The target is 4-carboxymuconolactone decarboxylase from Pseudomonadota.

Target sequence: MPSQKYETGMRRRRQILGDAYVDAALKASTDLTAPFQELVAEYVWGTIWSREGLDERTRNLINVALMVAMNRPHELQLYIKARHQTGAKLEEISETILQTAVYCGVPAALEAFKEFNAVVESEKAS

Starting antibody Fv, numbered sequentially along its heavy (H:) and light (L:) chains: VH: QVQLVQSGAEVKKPGSSVKVSCKASGYTFTGYAMHWVRQAPGQGLEWIGYIRPNNGDIEYNQNFKDKATITADESTNTAYMELSSLRSEDTAFYFCARSEDGALYWGQGTTVTVSS VL: DIQLTQSPSSLSASVGDRVTMSCKSSQSLSNSNGGSIFFAWYQQKPGKAPKLLIYWADILKSGVPSRFSGSGSGTDFTLTISSLQPEDIATYYCHQKGRGLTFGGGTKLEIK

The two are predicted to dock like this:
């Protein structure tokens, strides 16, 4: 039986990341990786994102910076797209990536801006 | 285990002010927003605003921007709402409510009565 | 601003009846990405603070009797009591957070 924290976490996850992304993640899950999906739902979304010490916009910008620093281009695009739900603005995401150039290196920020531009172009086609 | 204990009933004259307190326990005070909600006698619920104690972010319902002032004291885990320039239509129950993931968890309410 | 309209404004039913009440949103409570916006139901007994029953439209709060359930999405939301009990005399409020923070006007439930 799913815990209540799992259920509420999955609602928060879908709210922020969207149903299409979450459905794809669950479809790719197996019996061997299902405990990881449970961890994501309960502790990322049901625990951390349910806290209100920082607003959703701020958490979004932090995650953008983290995805740049860790070189996670798929997750970077995901959190750039999540701005529509969190209220982060493209200008704020751009400033966040600029800051990472100083602390993570210009090549990391260059790659991040390629992902940023890819998201912006994909949303124009929609 | 989560408890929000509000200050006692207040009887005030028109033109005065009142400050209602809401002492929180059973959770990390700075981890969640605190809301204030008004309920006039026999009426529904009306959102006044909130404070995020961690960073001091505040948002007001536009109808209350010139009426209510919301503050918090981290050292005492207490949120406050001050109502200024009281009028008879400010007579109501006032609730504090902690939010968690959007859901509200309510204090017992404070009656404020404005009469001459 | 999103307006929540509850109907009926008052409702009378007998113990054991199935009771439903409605909350309609002036705008769809869905994100551009298809995800849900927060939606909840509260029970308020006379002289008491509201108590959370249902959140995220259909998740029953722990400790709330299983006769309560919520459903709906978009603009139409329903609270159901499968078998009305005497202690369910209350006013019920819907609540949304995501496009501002608003409450419905309430549905007062009475028992015959």
């Amino acid at each position: 039986m799913p815990s209540q924290k799992y259920e509420t976490g999955m609602r928060r996850r879908r709210q922020i990341l969207g149903d299409a992304y979450v459905d794809a993640a669950l479809k790719a899950s197996t019996d061997l990786t299902a405990p990881f999906q449970e961890l994501v739902a309960e502790y990322v979304w049901g625990t951390i994102w349910s806290r209100e010490g920082l607003d959703e916009r701020t958490r979004n910008l932090i995650n953008v910076a983290l995805m740049v620093a860790m070189n996670r281009p798929h997750e970077l695009q995901l959190y750039i797209k999540a701005r529509h739900q969190t209220g982060a603005k493209l200008e704020e995401i751009s400033e966040t990536i600029l800051q990472t150039a100083v602390y993570c290196g210009v090549p990391a920020a260059l790659e991040a801006f390629k992902e940023f531009n890819a998201v912006v172009e994909s949303e124009k086609a929609s | 285990q989560v408890q929000l204990v509000q200050s006692g009933a207040e009887v005030k004259k028109p033109g005065s002010s009142v400050k209602v307190s809401c002492k929180a326990s059973g959770y990390t005070f700075t981890g969640y927003a605190m809301h204030w909600v008004r309920q006039a006698p026999g009426q529904g619920l009306e959102w006044i605003g909130y404070i995020r104690p961690n960073n001091g972010d505040i948002e007001y319902n536009q109808n209350f921007k010139d009426k209510a002032t919301i503050t918090a004291d981290e050292s005492t885990n207490t949120a406050y709402m001050e109502l200024s320039s009281l009028r008879s239509e400010d007579t109501a129950f006032y609730f504090c409510a902690r939010s968690e993931d959007g859901a509200l968890y309510w204090g017992q309410g404070t009656t404020v009565t404005v009469s001459s | 601003d999103i307006q929540l309209t509850q109907s009926p404004s008052s409702l009378s039913a007998s113990v054991g009846d199935r009771v439903t009440m409605s909350c309609k949103s002036s705008q769809s409570l869905s994100n551009s990405n298809g995800g849900s916006i927060f939606f909840a139901w509260y029970q308020q007994k006379p002289g008491k603070a509201p108590k959370l029953l249902i959140y995220w439209a259909d998740i029953l709060k722990s400790g709330v009797p299983s006769r309560f359930s919520g459903s709906g999405s978009g603009t139409d939301f329903t609270l159901t009591i499968s078998s009305l009990q005497p202690e369910d005399i209350a006013t019920y409020y819907c609540h949304q957070k995501g496009r501002g923070l608003t409450f419905g006007g309430g549905t007062k439930l009475e028992i015959k």

All structures and binding effects here are computed rather than measured, and they may be mistaken.

Going by predicted binding, would I regret ordering H:R52F with H:D57E? Probably; it gets far worse. H:Arg52 hydrogen-bonds to the backbone of target Glu52 and lies along the loop from there to Asp55, whose negative charge sits close to H:Asp57. Phenylalanine cannot donate that bond, and glutamate keeps the like charge. The variant has no reliable modelled placement, so these explanations are inferences, and the starting design remains the current lead.

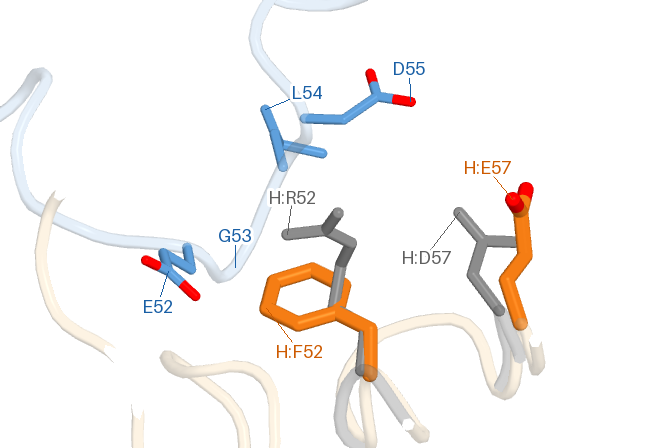
H:R52F and H:D57E are overlaid on the earlier pose, with old side chains gray, new ones orange and target Glu52 to Asp55 blue. Only one of the repeated predictions is pictured each time, with dashes for its possible hydrogen bonds; the text follows the consensus of the predictions, so the two can differ.

What happens to modelled binding if we go with H:S99P and L:L60I? It gets much weaker, and both are dropped. H:Ser99 hydrogen-bonds to target Glu52, and the L:Leu60 backbone to target Gln4. No dependable complex emerges afterward. Proline removes a hydroxyl and constrains the backbone, making it the likelier cause, though neither change is tested alone.

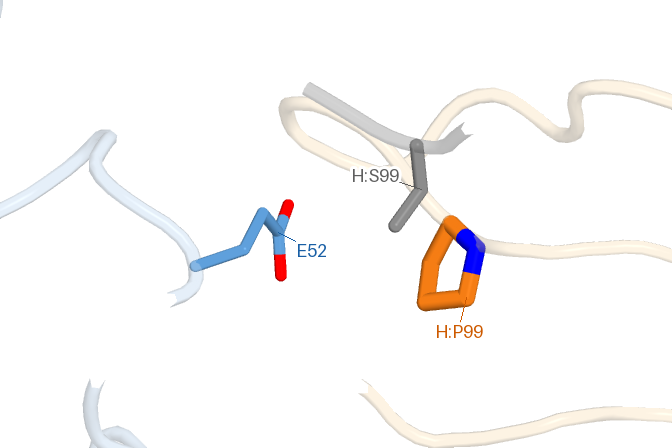
H:S99P is shown beside target Glu52.

Does the H:N54L plus L:K61E variant show enhanced predicted affinity over the current lead? Yes, enhanced, and both changes carry forward. H:Leu54 gives up asparagine's hydrogen bond to the target Gly53 backbone but still rests against that residue. L:Glu61, like the lysine, only grazes target Gln4. Elsewhere, hydrogen bonds appear from the H:Asp101 backbone to target Glu52 and from L:Tyr55 to target Thr8, while some packing on Thr8 is lost. The interface may settle differently, but neither change can claim the credit alone.

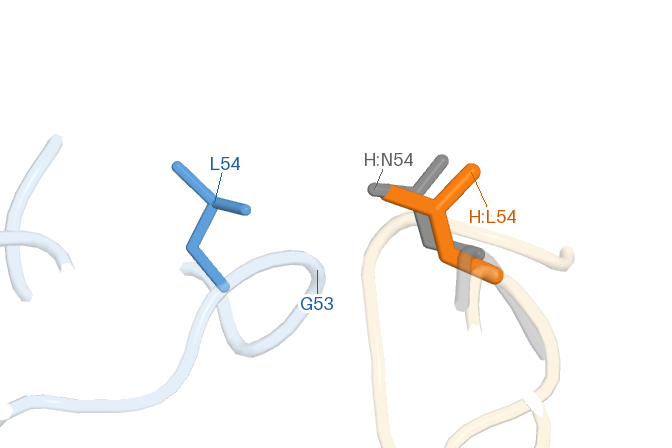
H:N54L is shown with target Gly53 and Leu54.

May I ask whether H:R52K with L:S62L is bad news for expected binding? Yes, very bad, so the current lead stays. Arginine's hydrogen bond to the target Glu52 backbone and its packing on Gly53 and Asp55 give way to glancing contact. L:Leu62, like the serine, hardly reaches target Gln4, and light-chain bonds to target Gln85 and Gln4 disappear elsewhere. Positive charge alone seems not to replace arginine's broad guanidinium group, although the leucine may contribute.

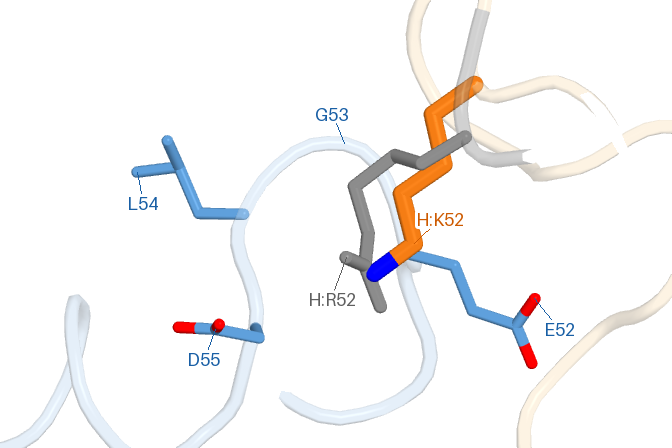
H:R52K appears beside target Glu52 to Asp55.

Is L:G34S something I'd regret ordering? Not really; predicted binding is about the same, and glycine stays. A faint contact with target Asp19 becomes one with Gly87. L:Gly35 and L:Ser36 gain hydrogen bonds to target Gln85 and Gln15, respectively, while L:Asn31 loses contacts with both and H:Asp101 loses its bond to target Glu52. These exchanges plausibly cancel.

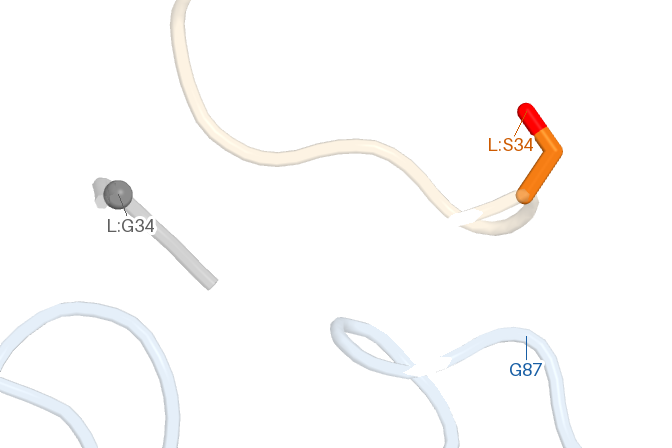
L:G34S is shown near target Gly87, with the old binder overlaid on the new pose.

What does H:Y32H do to computed binding? It weakens it, so tyrosine stays. H:Tyr32 only skims target Ser50 to Gly53, and histidine skims just Glu52 and Gly53. Elsewhere, L:Tyr55 loses its bond to target Thr8, while H:Asp101 gains one to target Ser50. The larger ring may support the binder's loop, but the contacts do not clearly explain the loss.

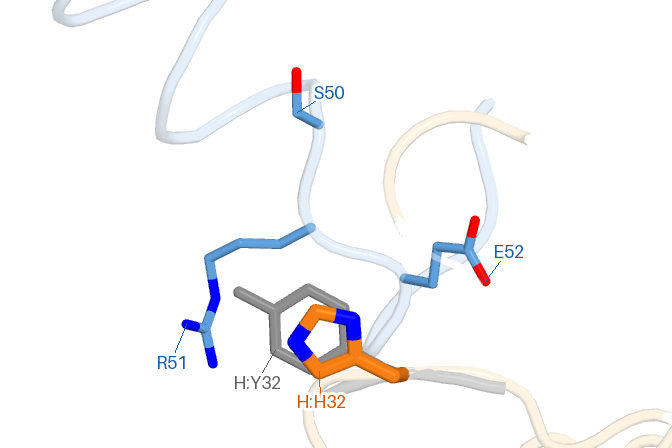
H:Y32H is shown with target Ser50, Arg51 and Glu52.

Is affinity predicted to be enhanced by H:E100D with L:G35A? No, diminished, and neither is kept. Either acid makes only marginal contact with target Ser50 and Glu52. L:Ala35 packs against target Arg14, which glycine merely brushes, but L:Asn33 loses its hydrogen bonds to target Gln15 and Gln85. The added methyl may disturb this light-chain loop, though its effect is not isolated.

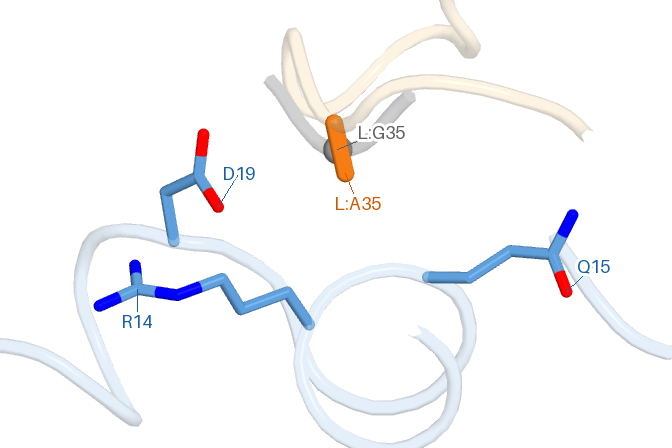
L:G35A appears with target Arg14, Gln15 and Asp19.

If you don't mind my asking, is H:G31V with H:A33Y bad news? Yes, predicted binding falls sharply, and the current lead stands. The H:Gly31 backbone hydrogen-bonds to the target backbone at Glu52 and Gly53, and the H:Ala33 backbone also bonds to Glu52. The variant cannot be placed with confidence. A branched valine, a bulky tyrosine or both might obstruct so close an approach.

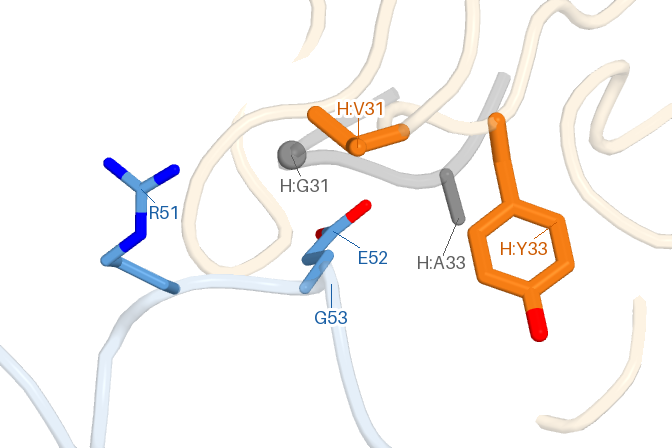
H:G31V and H:A33Y are shown with target Arg51, Glu52 and Gly53.

Would I regret ordering H:A33L? No, it improves predicted binding and joins the current lead. Leucine keeps the backbone hydrogen bond to target Glu52 and adds packing against that residue. Elsewhere, H:Asp101 loses its bond to Glu52, and L:Asn31 replaces L:Asn33 in bonding to target Gln85. Leucine plausibly fills space beside the glutamate that alanine leaves empty and a rigid tyrosine ring might not fit.

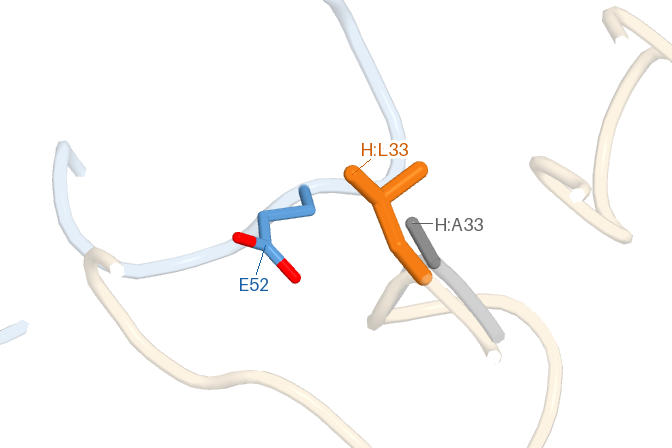
H:A33L is shown beside target Glu52.

What happens if we go with L:S32F and L:S36K? Modelled binding gets weaker, and both are set aside. L:Phe32 loses serine's hydrogen bond to target Gln85 and finds no lasting contact. Where L:Ser36 grazes target Gln15, lysine packs against it and forms a salt bridge with target Glu56, but also approaches the positive Arg12. The lost bond, the repulsion or both may outweigh those gains.

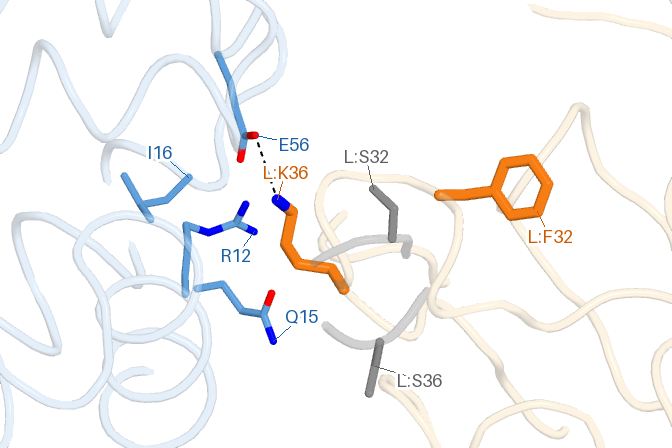
L:S36K and L:S32F appear with target Arg12, Gln15, Ile16 and Glu56, with the old binder overlaid on the new pose.

Does the L:S32P variant show enhanced computed affinity? No, comparable, so serine stays. Proline also gives up the bond to target Gln85, and L:Asn31 loses its bond to the target Gln15 backbone. The serine's bond therefore looks dispensable, suggesting that the previous variant suffers from phenylalanine's bulk or from the lysine.

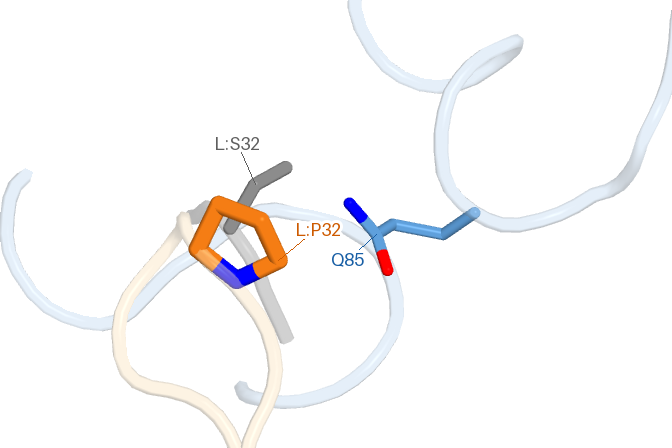
L:S32P is shown beside target Gln85.

Might I ask whether L:E61I is bad news for predicted binding? No, it's good news, and the change is kept. Both side chains barely reach target Gln4, so direct contact does not explain the gain. Elsewhere, L:Asn33 gains a bond to the target Ile16 backbone, L:Ser36 packs against target Arg11 and L:Ile59 against target Thr8, while contacts with target Gln4, Asp19 and Gln85 are lost. The benefit may come from reseating the light chain.

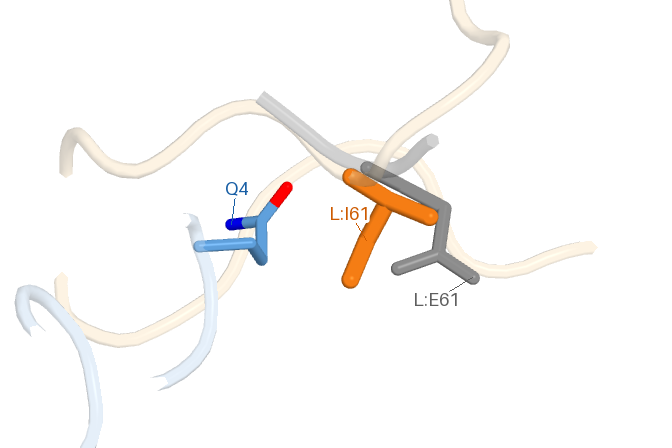
L:E61I is shown near target Gln4.

Is H:R52Y an order I'd regret? Probably; expected binding is far worse, so arginine stays. H:Arg52 bonds to the target Glu52 backbone and lies against Asp55, whereas tyrosine yields no trustworthy bound arrangement. This change isolates the position, suggesting that a long, positive hydrogen-bond donor suits this acidic loop much better than an aromatic ring.

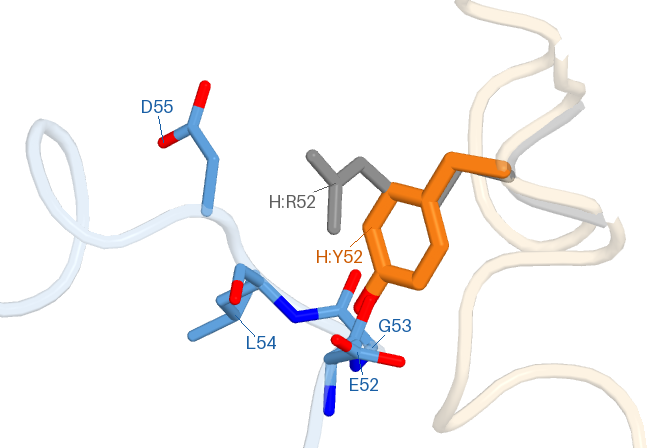
H:R52Y is overlaid on the earlier pose beside target Glu52 to Asp55.

What happens to predicted binding with L:S62N? Nothing really; it's roughly unchanged, and the current lead stays. Asparagine keeps serine's backbone bond to target Gln4 and adds a side-chain bond and packing there. Such polar contacts may do little more than repay the cost of displacing water.

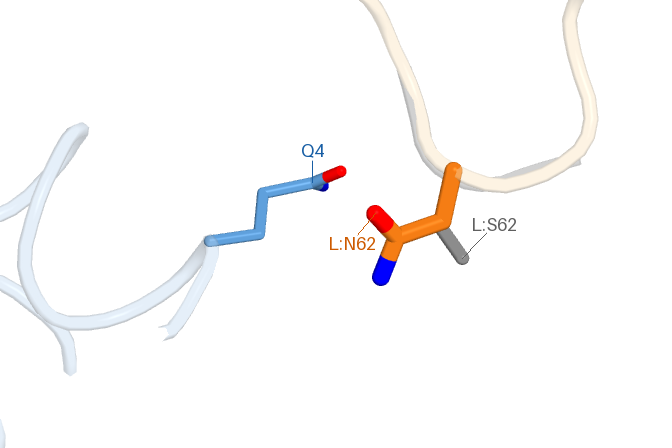
L:S62N appears beside target Gln4.

Does H:R52T with L:G34Y enhance modelled affinity? No, it is greatly diminished, and neither change is kept. The short threonine loses arginine's bond to the target Glu52 backbone and its packing on Asp55. L:Tyr34 brushes target Gln85 and Thr86 instead of Asp19, while neighboring binder residues exchange hydrogen bonds. Given the other H:Arg52 replacements, losing arginine is the likelier cause.

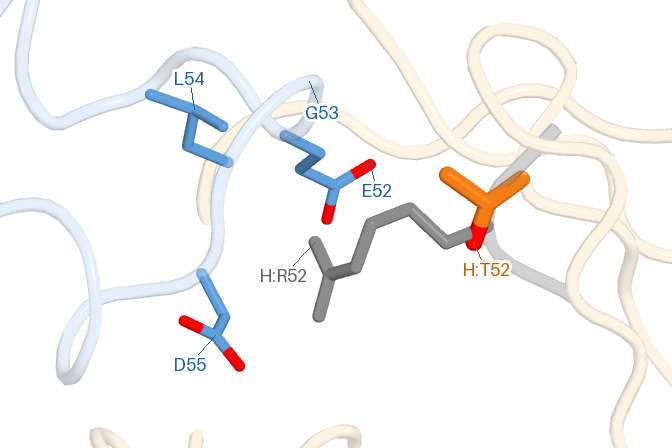
H:R52T is shown with target Glu52 to Asp55.

The best design overall carries H:A33L, H:N54L and L:K61I, the last by way of glutamate. It is predicted to bind far better than the start, with a confidently modelled interface.

Final sequence: VH: QVQLVQSGAEVKKPGSSVKVSCKASGYTFTGYLMHWVRQAPGQGLEWIGYIRPLNGDIEYNQNFKDKATITADESTNTAYMELSSLRSEDTAFYFCARSEDGALYWGQGTTVTVSS VL: DIQLTQSPSSLSASVGDRVTMSCKSSQSLSNSNGGSIFFAWYQQKPGKAPKLLIYWADILISGVPSRFSGSGSGTDFTLTISSLQPEDIATYYCHQKGRGLTFGGGTKLEIK

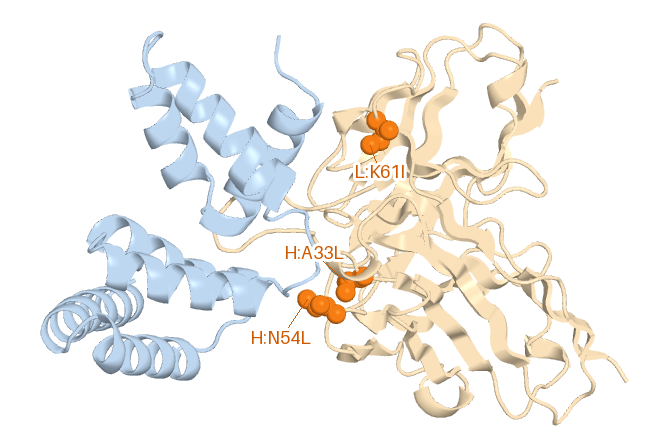
The final complex shows the target in pale blue, the binder in pale orange and side chains that differ from the start as orange spheres.

The predictions favor a close hold on the target loop from Ser50 to Asp55. That means keeping H:Arg52, the backbone bonds of H:Gly31, the ring of H:Tyr32 and the hydroxyl of H:Ser99, with aliphatic packing from H:Leu33 and perhaps H:Leu54. Along the target helix, the favored design pairs H:Asp101 with target Arg12 and L:Asp58 with target Arg11, and packs L:Trp56 and L:Ile59 around target Thr8 and Arg11. The polar L:Asn31 and L:Asn33 bond to target Gln15 and Gln85. None of these helix-facing residues is tested by substitution. At the edge, L:Ile61 is favored over glutamate.

The predictions disfavor replacing H:Arg52, most clearly with tyrosine, and swapping H:Tyr32 for histidine. Paired changes also counsel caution with proline in place of H:Ser99, valine and tyrosine together at H:Gly31 and H:Ala33, and added positive charge near target Arg12. Extra peripheral contacts alone do not ensure better predicted binding.